# Fitting a helical minibinder to a DUF3558 domain

A protein surface that mixes hydrophobic groups with charges of both signs poses a chemical problem: a binder must cover the nonpolar parts without leaving polar groups cut off from water and unpaired. The target here, a DUF3558 domain-containing protein from Allobranchiibius, presents such a site to a 64-residue minibinder.

Target sequence: MSMAPGQTMGATPPKKALMVCGGDVPTNIRDSLKLSATPKGTSKWADNLFTCTYALADGNLVLRVKQSTNDTTASAYFDSRKAAAAKASTLSGLASLGLPAYETAGGTASFVRDNLTLEVDATAMKPVVGVEKTTRKDFAYTVASFVLACWREH

Starting binder sequence: QTVTASERRRAAILIMILSRVVTRRLRRNAYRGGSDDKDERFISEIQREIRRLAREFGIPLILV

The predicted pose of the binder on its target:
């Protein structure tokens, strides 16, 4: 336990980060993939990064929320992740709402809102998932959209 | 500047998700017999975003 007062921002995950691992998000994942039970996420919080892993039949789905201190550091974090994510392209729908957003062909979708950077990482999933045979690229987009709606509503 | 079928499908999914947020708020307001100014502004903002997406990607909004 650190003795230094106030040296780390976000000793606990922010509420909006916790939402990616509980509440409506796993219910929406269940409904999207037509799963028989609501999946449970396993979470980790370190270095202002919340990581939620859903171990699904079609492979692991990972949601990451990075908490930044301000617009500048949030933009810097997002830009570095986009640059590291070879072949990143703009997410047209989310970008139309004014959010910095990118996706990859491999199945990552990301956006920034309120100094929180969401990454939905479906790259460890099968290329096609669920009964509807959705590509993991489209599925990652859909999950990112679930999170956006949850954050807008709350 | 032709919108692809994939882009249209994705916008429709986002519109559907945002529309559910509006529907939940409207049902809550009907239950309590009205809305306050914050609710009305929130609903208006989301509806504006939905209309923008529908216009940009050619999606008719009279569909449920």
């Amino acid at each position: 336990m650190s003795m230094a007062p106030g040296q780390t921002m976000g000793a606990t995950p922010p509420k909006k980060a916790l939402m990616v691992c509980g509440g409506d998000v796993p219910t929406n994942i269940r409904d999207s993939l037509k799963l028989s039970a609501t999946p449970k996420g396993t979470s980790k919080w370190a270095d202002n990064l919340f990581t939620c892993t859903y171990a699904l039949a079609d492979g692991n789905l990972v949601l990451r929320v990075k908490q930044s201190t301000n617009d500048t550091t949030a933009s810097a974090y997002f830009d570095s992740r986009k640059a590291a994510a070879a072949k990143a392209s703009t997410l047209s729908g989310l970008a139309s709402l004014g959010l910095p957003a990118y996706e990859t062909a491999g199945g990552t979708a990301s956006f920034v809102r309120d100094n929180l950077t969401l990454e939905v990482d479906a790259t460890a999933m099968k290329p096609v998932v669920g009964v509807e045979k959705t590509t993991r690229k489209d599925f990652a987009y859909t999950v990112a959209s679930f999170v956006l709606a949850c954050w807008r509503e709350h | 500047q032709t919108v692809t079928a994939s882009e249209r499908r994705r916008a429709a999914i986002l519109i559907m998700i945002l529309s559910r947020v509006v529907t939940r708020r409207l049902r809550r307001n009907a239950y309590r017999g009205g809305s306050d100014d914050k609710d009305e502004r929130f609903i208006s903002e989301i509806q504006r975003e939905i209309r923008r997406l529908a216009r940009e990607f050619g999606i008719p909004l009279i569909l449920v």

All structures and binding effects described here are computed, not measured. Each mutation is made in the binder, on the best design so far, called the working design.

## A11F

What happens when Ala11, in the binder's first helix, becomes phenylalanine? Predicted affinity falls sharply. The alanine only grazes target Tyr141, and with phenylalanine the binder cannot be placed reliably. A large ring may not fit where a methyl group does.

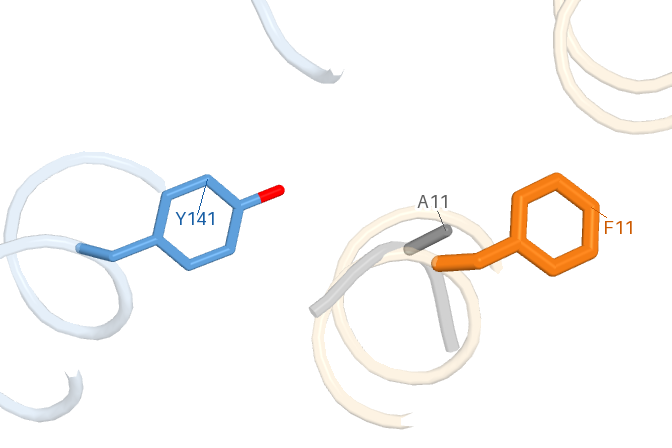
A11F beside target Tyr141, with the old side chain in gray, the new one in orange and target residues in blue. Here and below, any dashes link polar atoms that lie close in one sampled model; the text counts only contacts that most of the models share.

## R10A

How does the design fare with alanine in place of neighboring Arg10? It ranks far worse. The arginine forms salt bridges with target Glu103 and Asp138, hydrogen-bonds to the Lys137 backbone, and meets Tyr141 through both packing and its own backbone. The mutant has no dependable binding geometry, plausibly because alanine cannot supply those polar side-chain links.

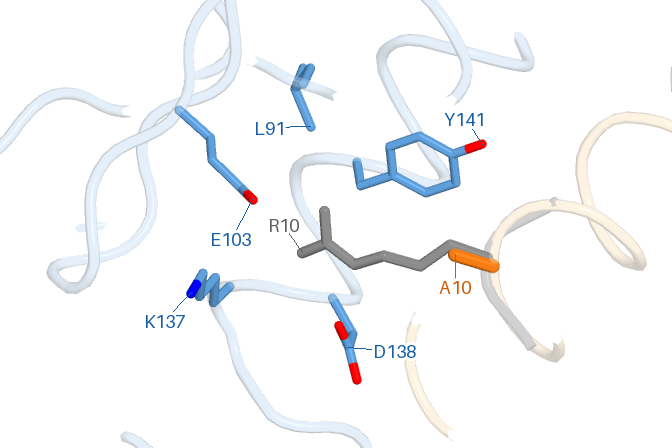
R10A laid onto the earlier design's pose, with target Glu103, Lys137, Asp138 and Tyr141.

## E49H

What does histidine do in place of Glu49, in the second helix? It makes a much poorer predicted binder. Glutamate rests against target Leu97 and forms a salt bridge with Arg152. Histidine touches both and hydrogen-bonds to Arg152, but the charge pair is gone, as is the one between binder Arg9 and target Asp138. A mostly neutral ring seems a weak substitute for a carboxylate here.

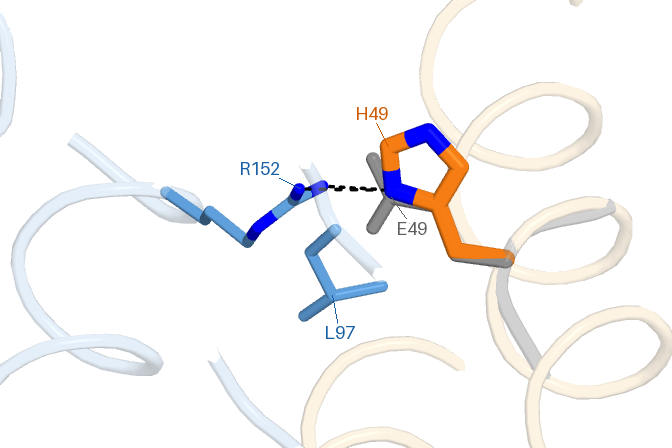
E49H with target Leu97 and Arg152.

## R10Q + R52K

What if Arg10 becomes glutamine while Arg52, in the second helix, becomes lysine? Predicted affinity rises, and this becomes the working design.

Gln10 gives up arginine's salt bridges and its bond to the target's Lys137 backbone, but hydrogen-bonds to Glu103 and keeps the Tyr141 contacts. Lys52 retains a hydrogen bond to the backbone of target Ser96 and adds one to its side chain. Binder Ser6 and Glu7 gain hydrogen bonds to target Lys137 and Ser92, respectively, although binder Arg9 now lies near the like charge of Lys137. Because the mutations arrive together, neither can take the credit alone.

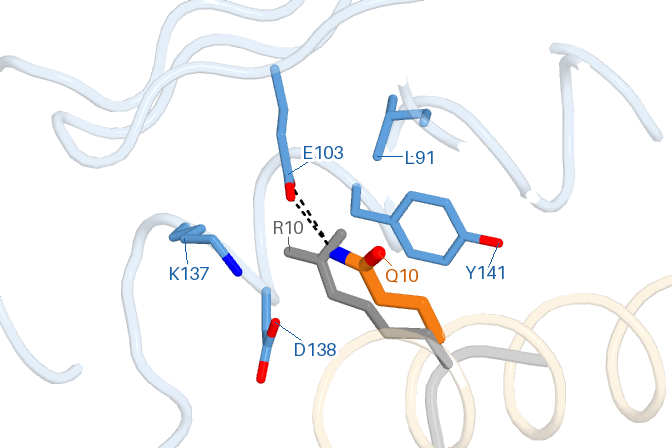
R10Q among target Leu91, Glu103, Lys137, Asp138 and Tyr141.

## Q10L

How does leucine compare with the new Gln10? The design ranks far lower. Leucine keeps the contacts with target Tyr141 and leans on Asp138, but cannot hydrogen-bond to Glu103. The hydrogen bonds from binder Ser6 and Glu7 also disappear. The likely cost is a nonpolar group sitting among acids that need polar partners.

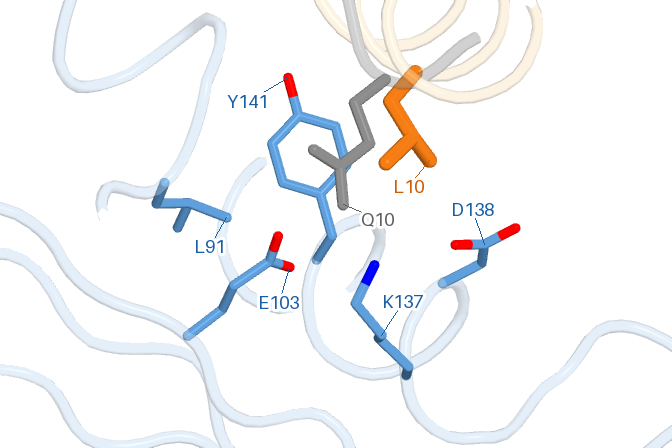
Q10L with target Glu103, Asp138 and Tyr141.

## Q10L + I46T

What if Leu10 is paired with threonine in place of Ile46, in the second helix? Predicted affinity falls far below that of the working design. The hydrogen bond to target Glu103 is again missing, and Thr46 only brushes target Arg152, against which isoleucine packs. New links from binder Arg24 to target Asp24 and from binder Arg25 to the target's Glu153 backbone do not compensate. Since Q10L is costly alone, threonine's share is unclear.

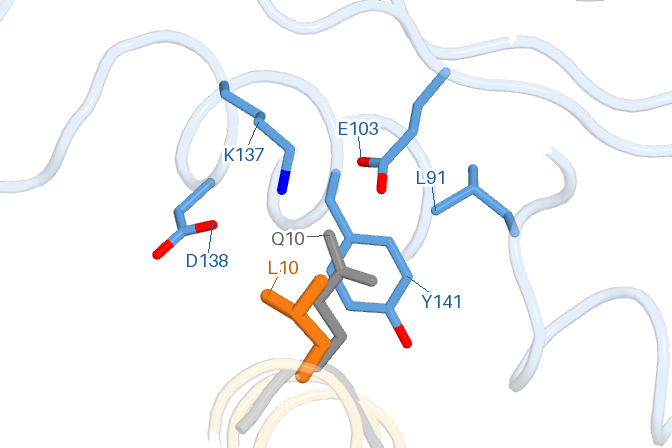
Q10L, from Q10L + I46T, near target Glu103, Asp138 and Tyr141.

## Q47R

What follows from turning Gln47, in the second helix, into arginine? The design ranks about the same, and Gln47 stays. Neither side chain makes a lasting contact with the target, which probably explains why the added charge matters little.

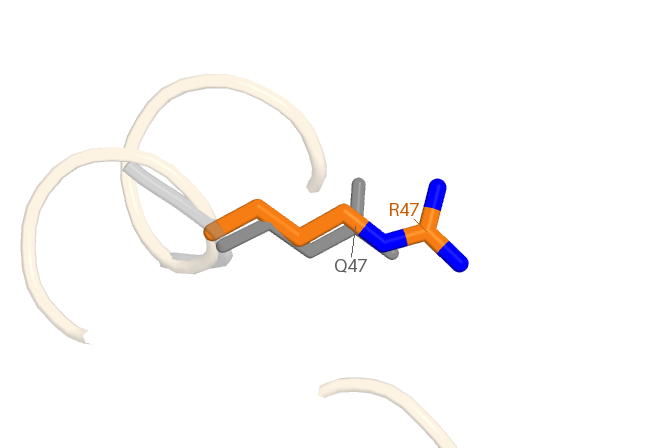
Q47R, with no target residue close enough to be drawn.

## A11G + F57M

How do glycine at position 11 and methionine at position 57, in the second helix, perform together? They give a poorer predicted binder. Phe57 covers target Ser92 and Gly93, whereas methionine packs only against Ser92, and binder Lys52 loses its bond to the target's Ser96 side chain. Gly11, like alanine, hardly touches target Tyr141. Losing a flat ring could be responsible, as could glycine's tendency to loosen helices.

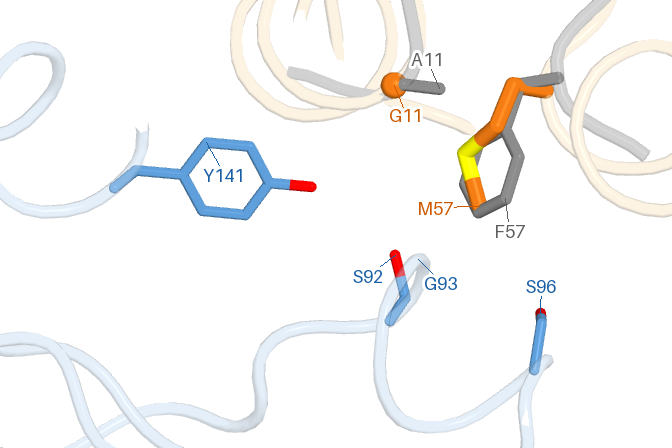
A11G + F57M with target Ser92, Gly93, Ser96 and Tyr141.

## Q10T

What does threonine do in place of Gln10? The design ranks far worse, and no reliable complex emerges. Threonine is polar, but probably too short to reach target Glu103 as glutamine does. Its branching near the backbone also suits a helix less well.

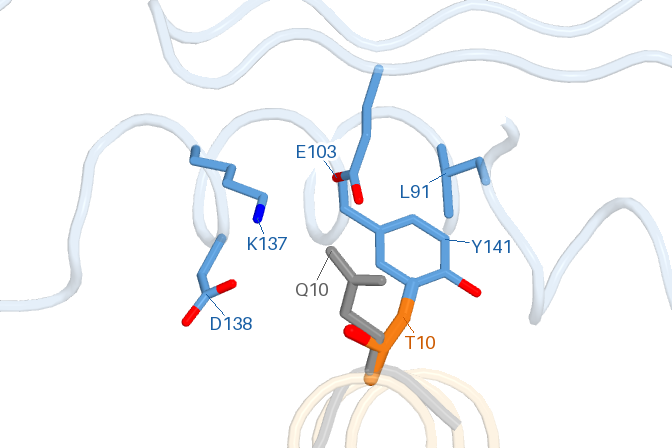
Q10T near target Leu91, Glu103 and Tyr141.

## L14N

What happens when Leu14, in the first helix, becomes asparagine? Predicted affinity falls steeply, and the binder's placement becomes uncertain. Leucine lightly touches target Gly93, Leu94, Leu97, Tyr141, Ser145 and Leu148. These suggest a largely nonpolar hollow, where an amide would shed water for little return. Light contacts need not mean that a residue is dispensable.

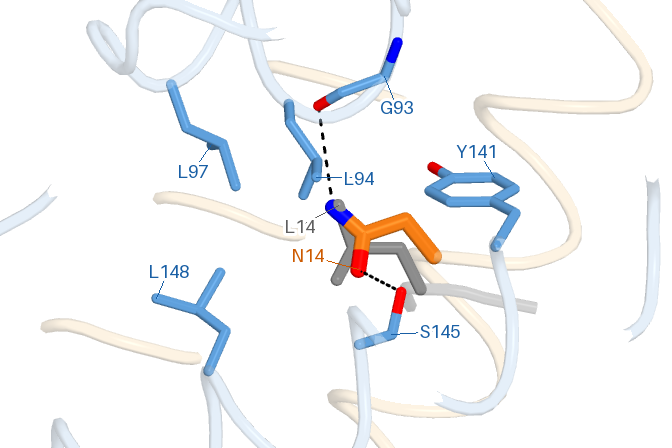
L14N among target Gly93, Leu94, Leu97, Tyr141, Ser145 and Leu148.

## Q10L + E56D

How does Leu10 fare alongside aspartate in place of Glu56, in the second helix? The result is a far poorer predicted binder, with no trustworthy placement. In the working design, Gln10 hydrogen-bonds to target Glu103, and Glu56 to target Ser96. The shorter aspartate might miss that serine, but Q10L alone could account for the drop.

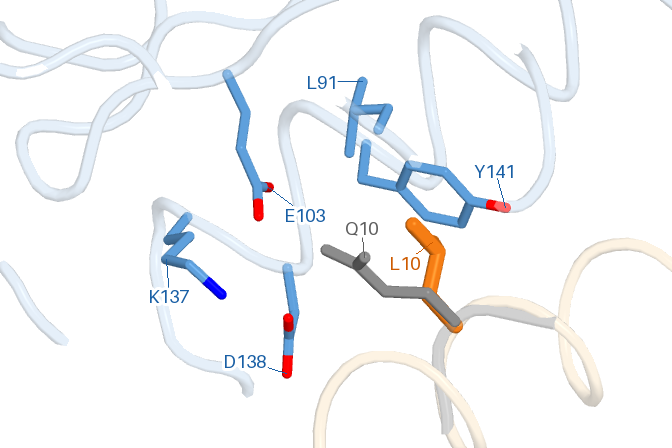
Q10L laid onto the earlier design's pose, with target Glu103, Asp138 and Tyr141.

## L14F + E45Y

What do aromatic rings bring at Leu14 and at Glu45, in the second helix? The design ranks far lower and has no well-defined binding mode. Phenylalanine may overfill the hollow around leucine, while tyrosine removes a negative charge that sits loosely beside target Arg152. The two effects cannot be separated.

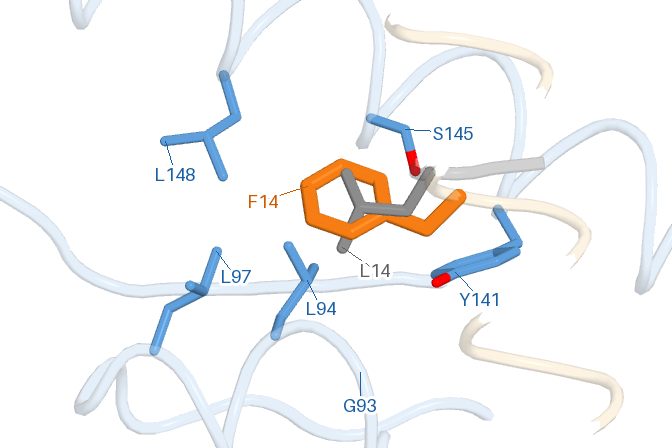
L14F with target Leu94, Leu97, Tyr141 and Leu148.

## Q10K + V21K

What if lysines replace both Gln10 and Val21 in the first helix? Predicted affinity is essentially unchanged, so neither is kept. Lys10 forms a salt bridge with target Glu103 and preserves the Tyr141 contacts, but approaches positively charged Lys137. Lys21 keeps valine's packing against target Ala149 and Glu153, adds Cys150, and pairs with the charges of Asp24 and Glu153. The new salt bridges may be offset by repulsion and by the cost of taking charges out of water.

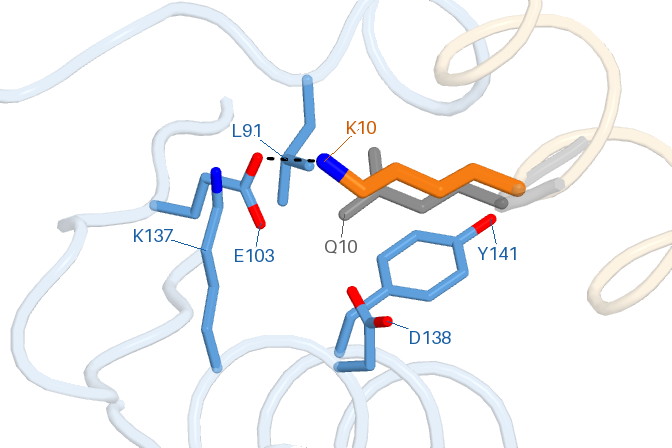
Q10K with target Glu103, Lys137 and Tyr141.

## R24Y

How does tyrosine serve in place of Arg24, in the first helix? The design ranks worse. Arginine forms a salt bridge with target Glu153, whereas tyrosine finds no stable partner. Binder Val21 also loses its packing against target Ala149, so the charge pair may help hold this end of the helix down.

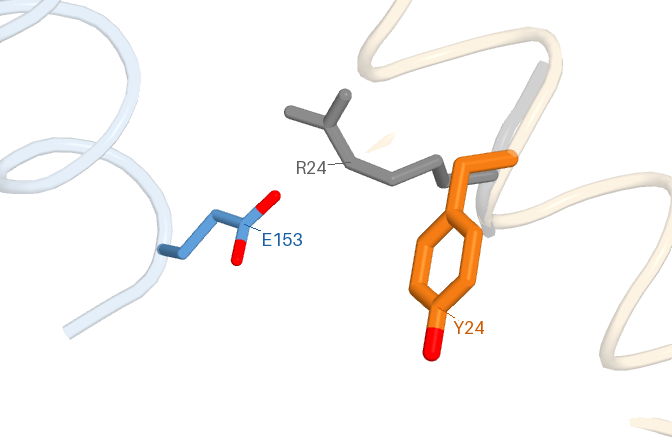
R24Y beside target Glu153.

## L14R + E56G

What comes of arginine at position 14 together with glycine at position 56? Predicted affinity falls a long way, and the complex cannot be modelled with confidence. Arginine would bring a bulky charge into leucine's nonpolar surroundings. Glycine removes the side chain that bonds to target Ser96 and may weaken the second helix. Either could contribute.

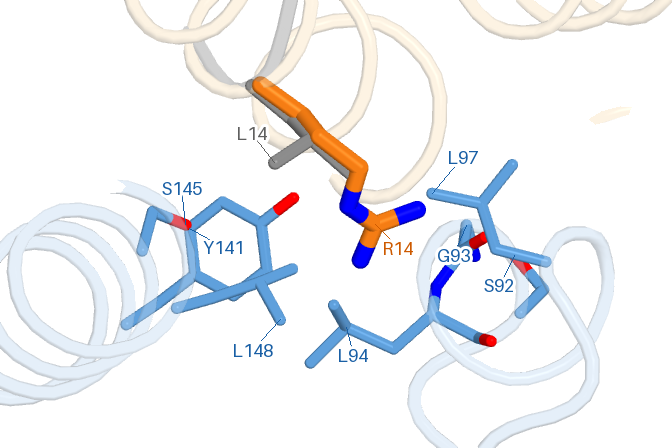
L14R laid onto the earlier design's pose, with target Leu94, Leu97, Tyr141 and Leu148.

## I17F

What happens when Ile17, in the first helix, becomes phenylalanine? The design ranks higher and becomes the working design. Isoleucine lies against target Ser145 and Phe146, and the ring keeps both contacts while extending to Thr142. Binder Leu14 also settles against target Leu94 and Ser145. Near target Lys137, the hydrogen bond from binder Ser6 is lost, along with the close approach of binder Arg9. Broader, snugger packing is the likely source of the gain.

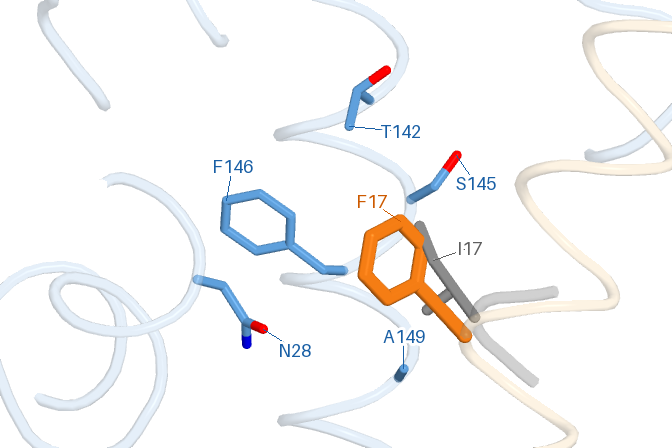
I17F among target Asn28, Thr142, Ser145, Phe146 and Ala149.

## L18M

What does methionine do in place of neighboring Leu18? The design ranks about level with the working design, so leucine stays. Leucine skims target Leu97, Ala149 and Arg152, while methionine packs more closely against Leu97. The two similarly sized hydrophobic side chains appear interchangeable here.

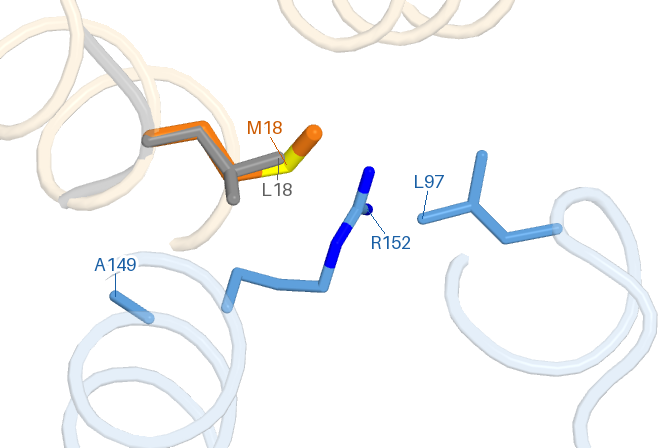
L18M with target Leu97, Ala149 and Arg152.

## R10Q + I17F + R52K

The best design overall carries R10Q + I17F + R52K and is a far better predicted binder than the starting design.

Final binder sequence: QTVTASERRQAAILIMFLSRVVTRRLRRNAYRGGSDDKDERFISEIQREIRKLAREFGIPLILV

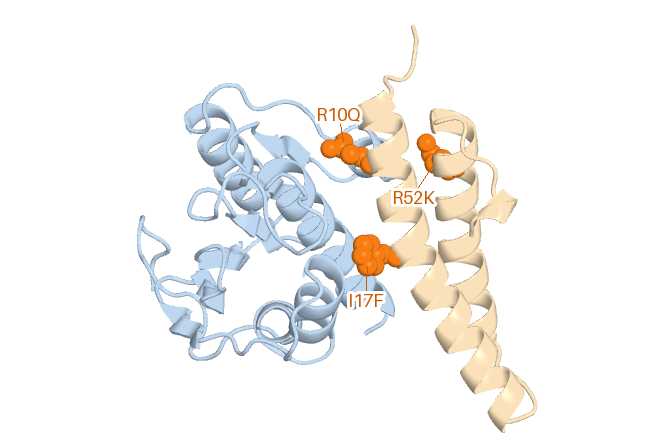
The final complex, with the target in pale blue, the binder in pale orange and the side chains of R10Q + I17F + R52K as orange spheres.

On the binder's first helix, the predictions favor a long hydrogen-bond donor at position 10 that reaches target Glu103 while lying against Tyr141. Glutamine, arginine and lysine all fit that description. They also favor leucine at 14, in the hollow by target Leu94 and Ser145, and an aromatic ring at 17, across target Thr142, Ser145 and Phe146. A positive charge at 24 pairs with target Glu153.

On the second helix, they favor an acid at 49 facing target Arg152. The modelled interface also uses Phe42, Glu45 and Ile46 around that arginine, Lys52 and Glu56 as partners for target Ser96, and Leu53 and Phe57 over target Gly93, although no mutation isolates their contributions.

The predictions argue against short or nonpolar side chains at 10, a bulky ring at 11, polar and probably larger residues at 14, and loss of the charge pairs at 24 and 49.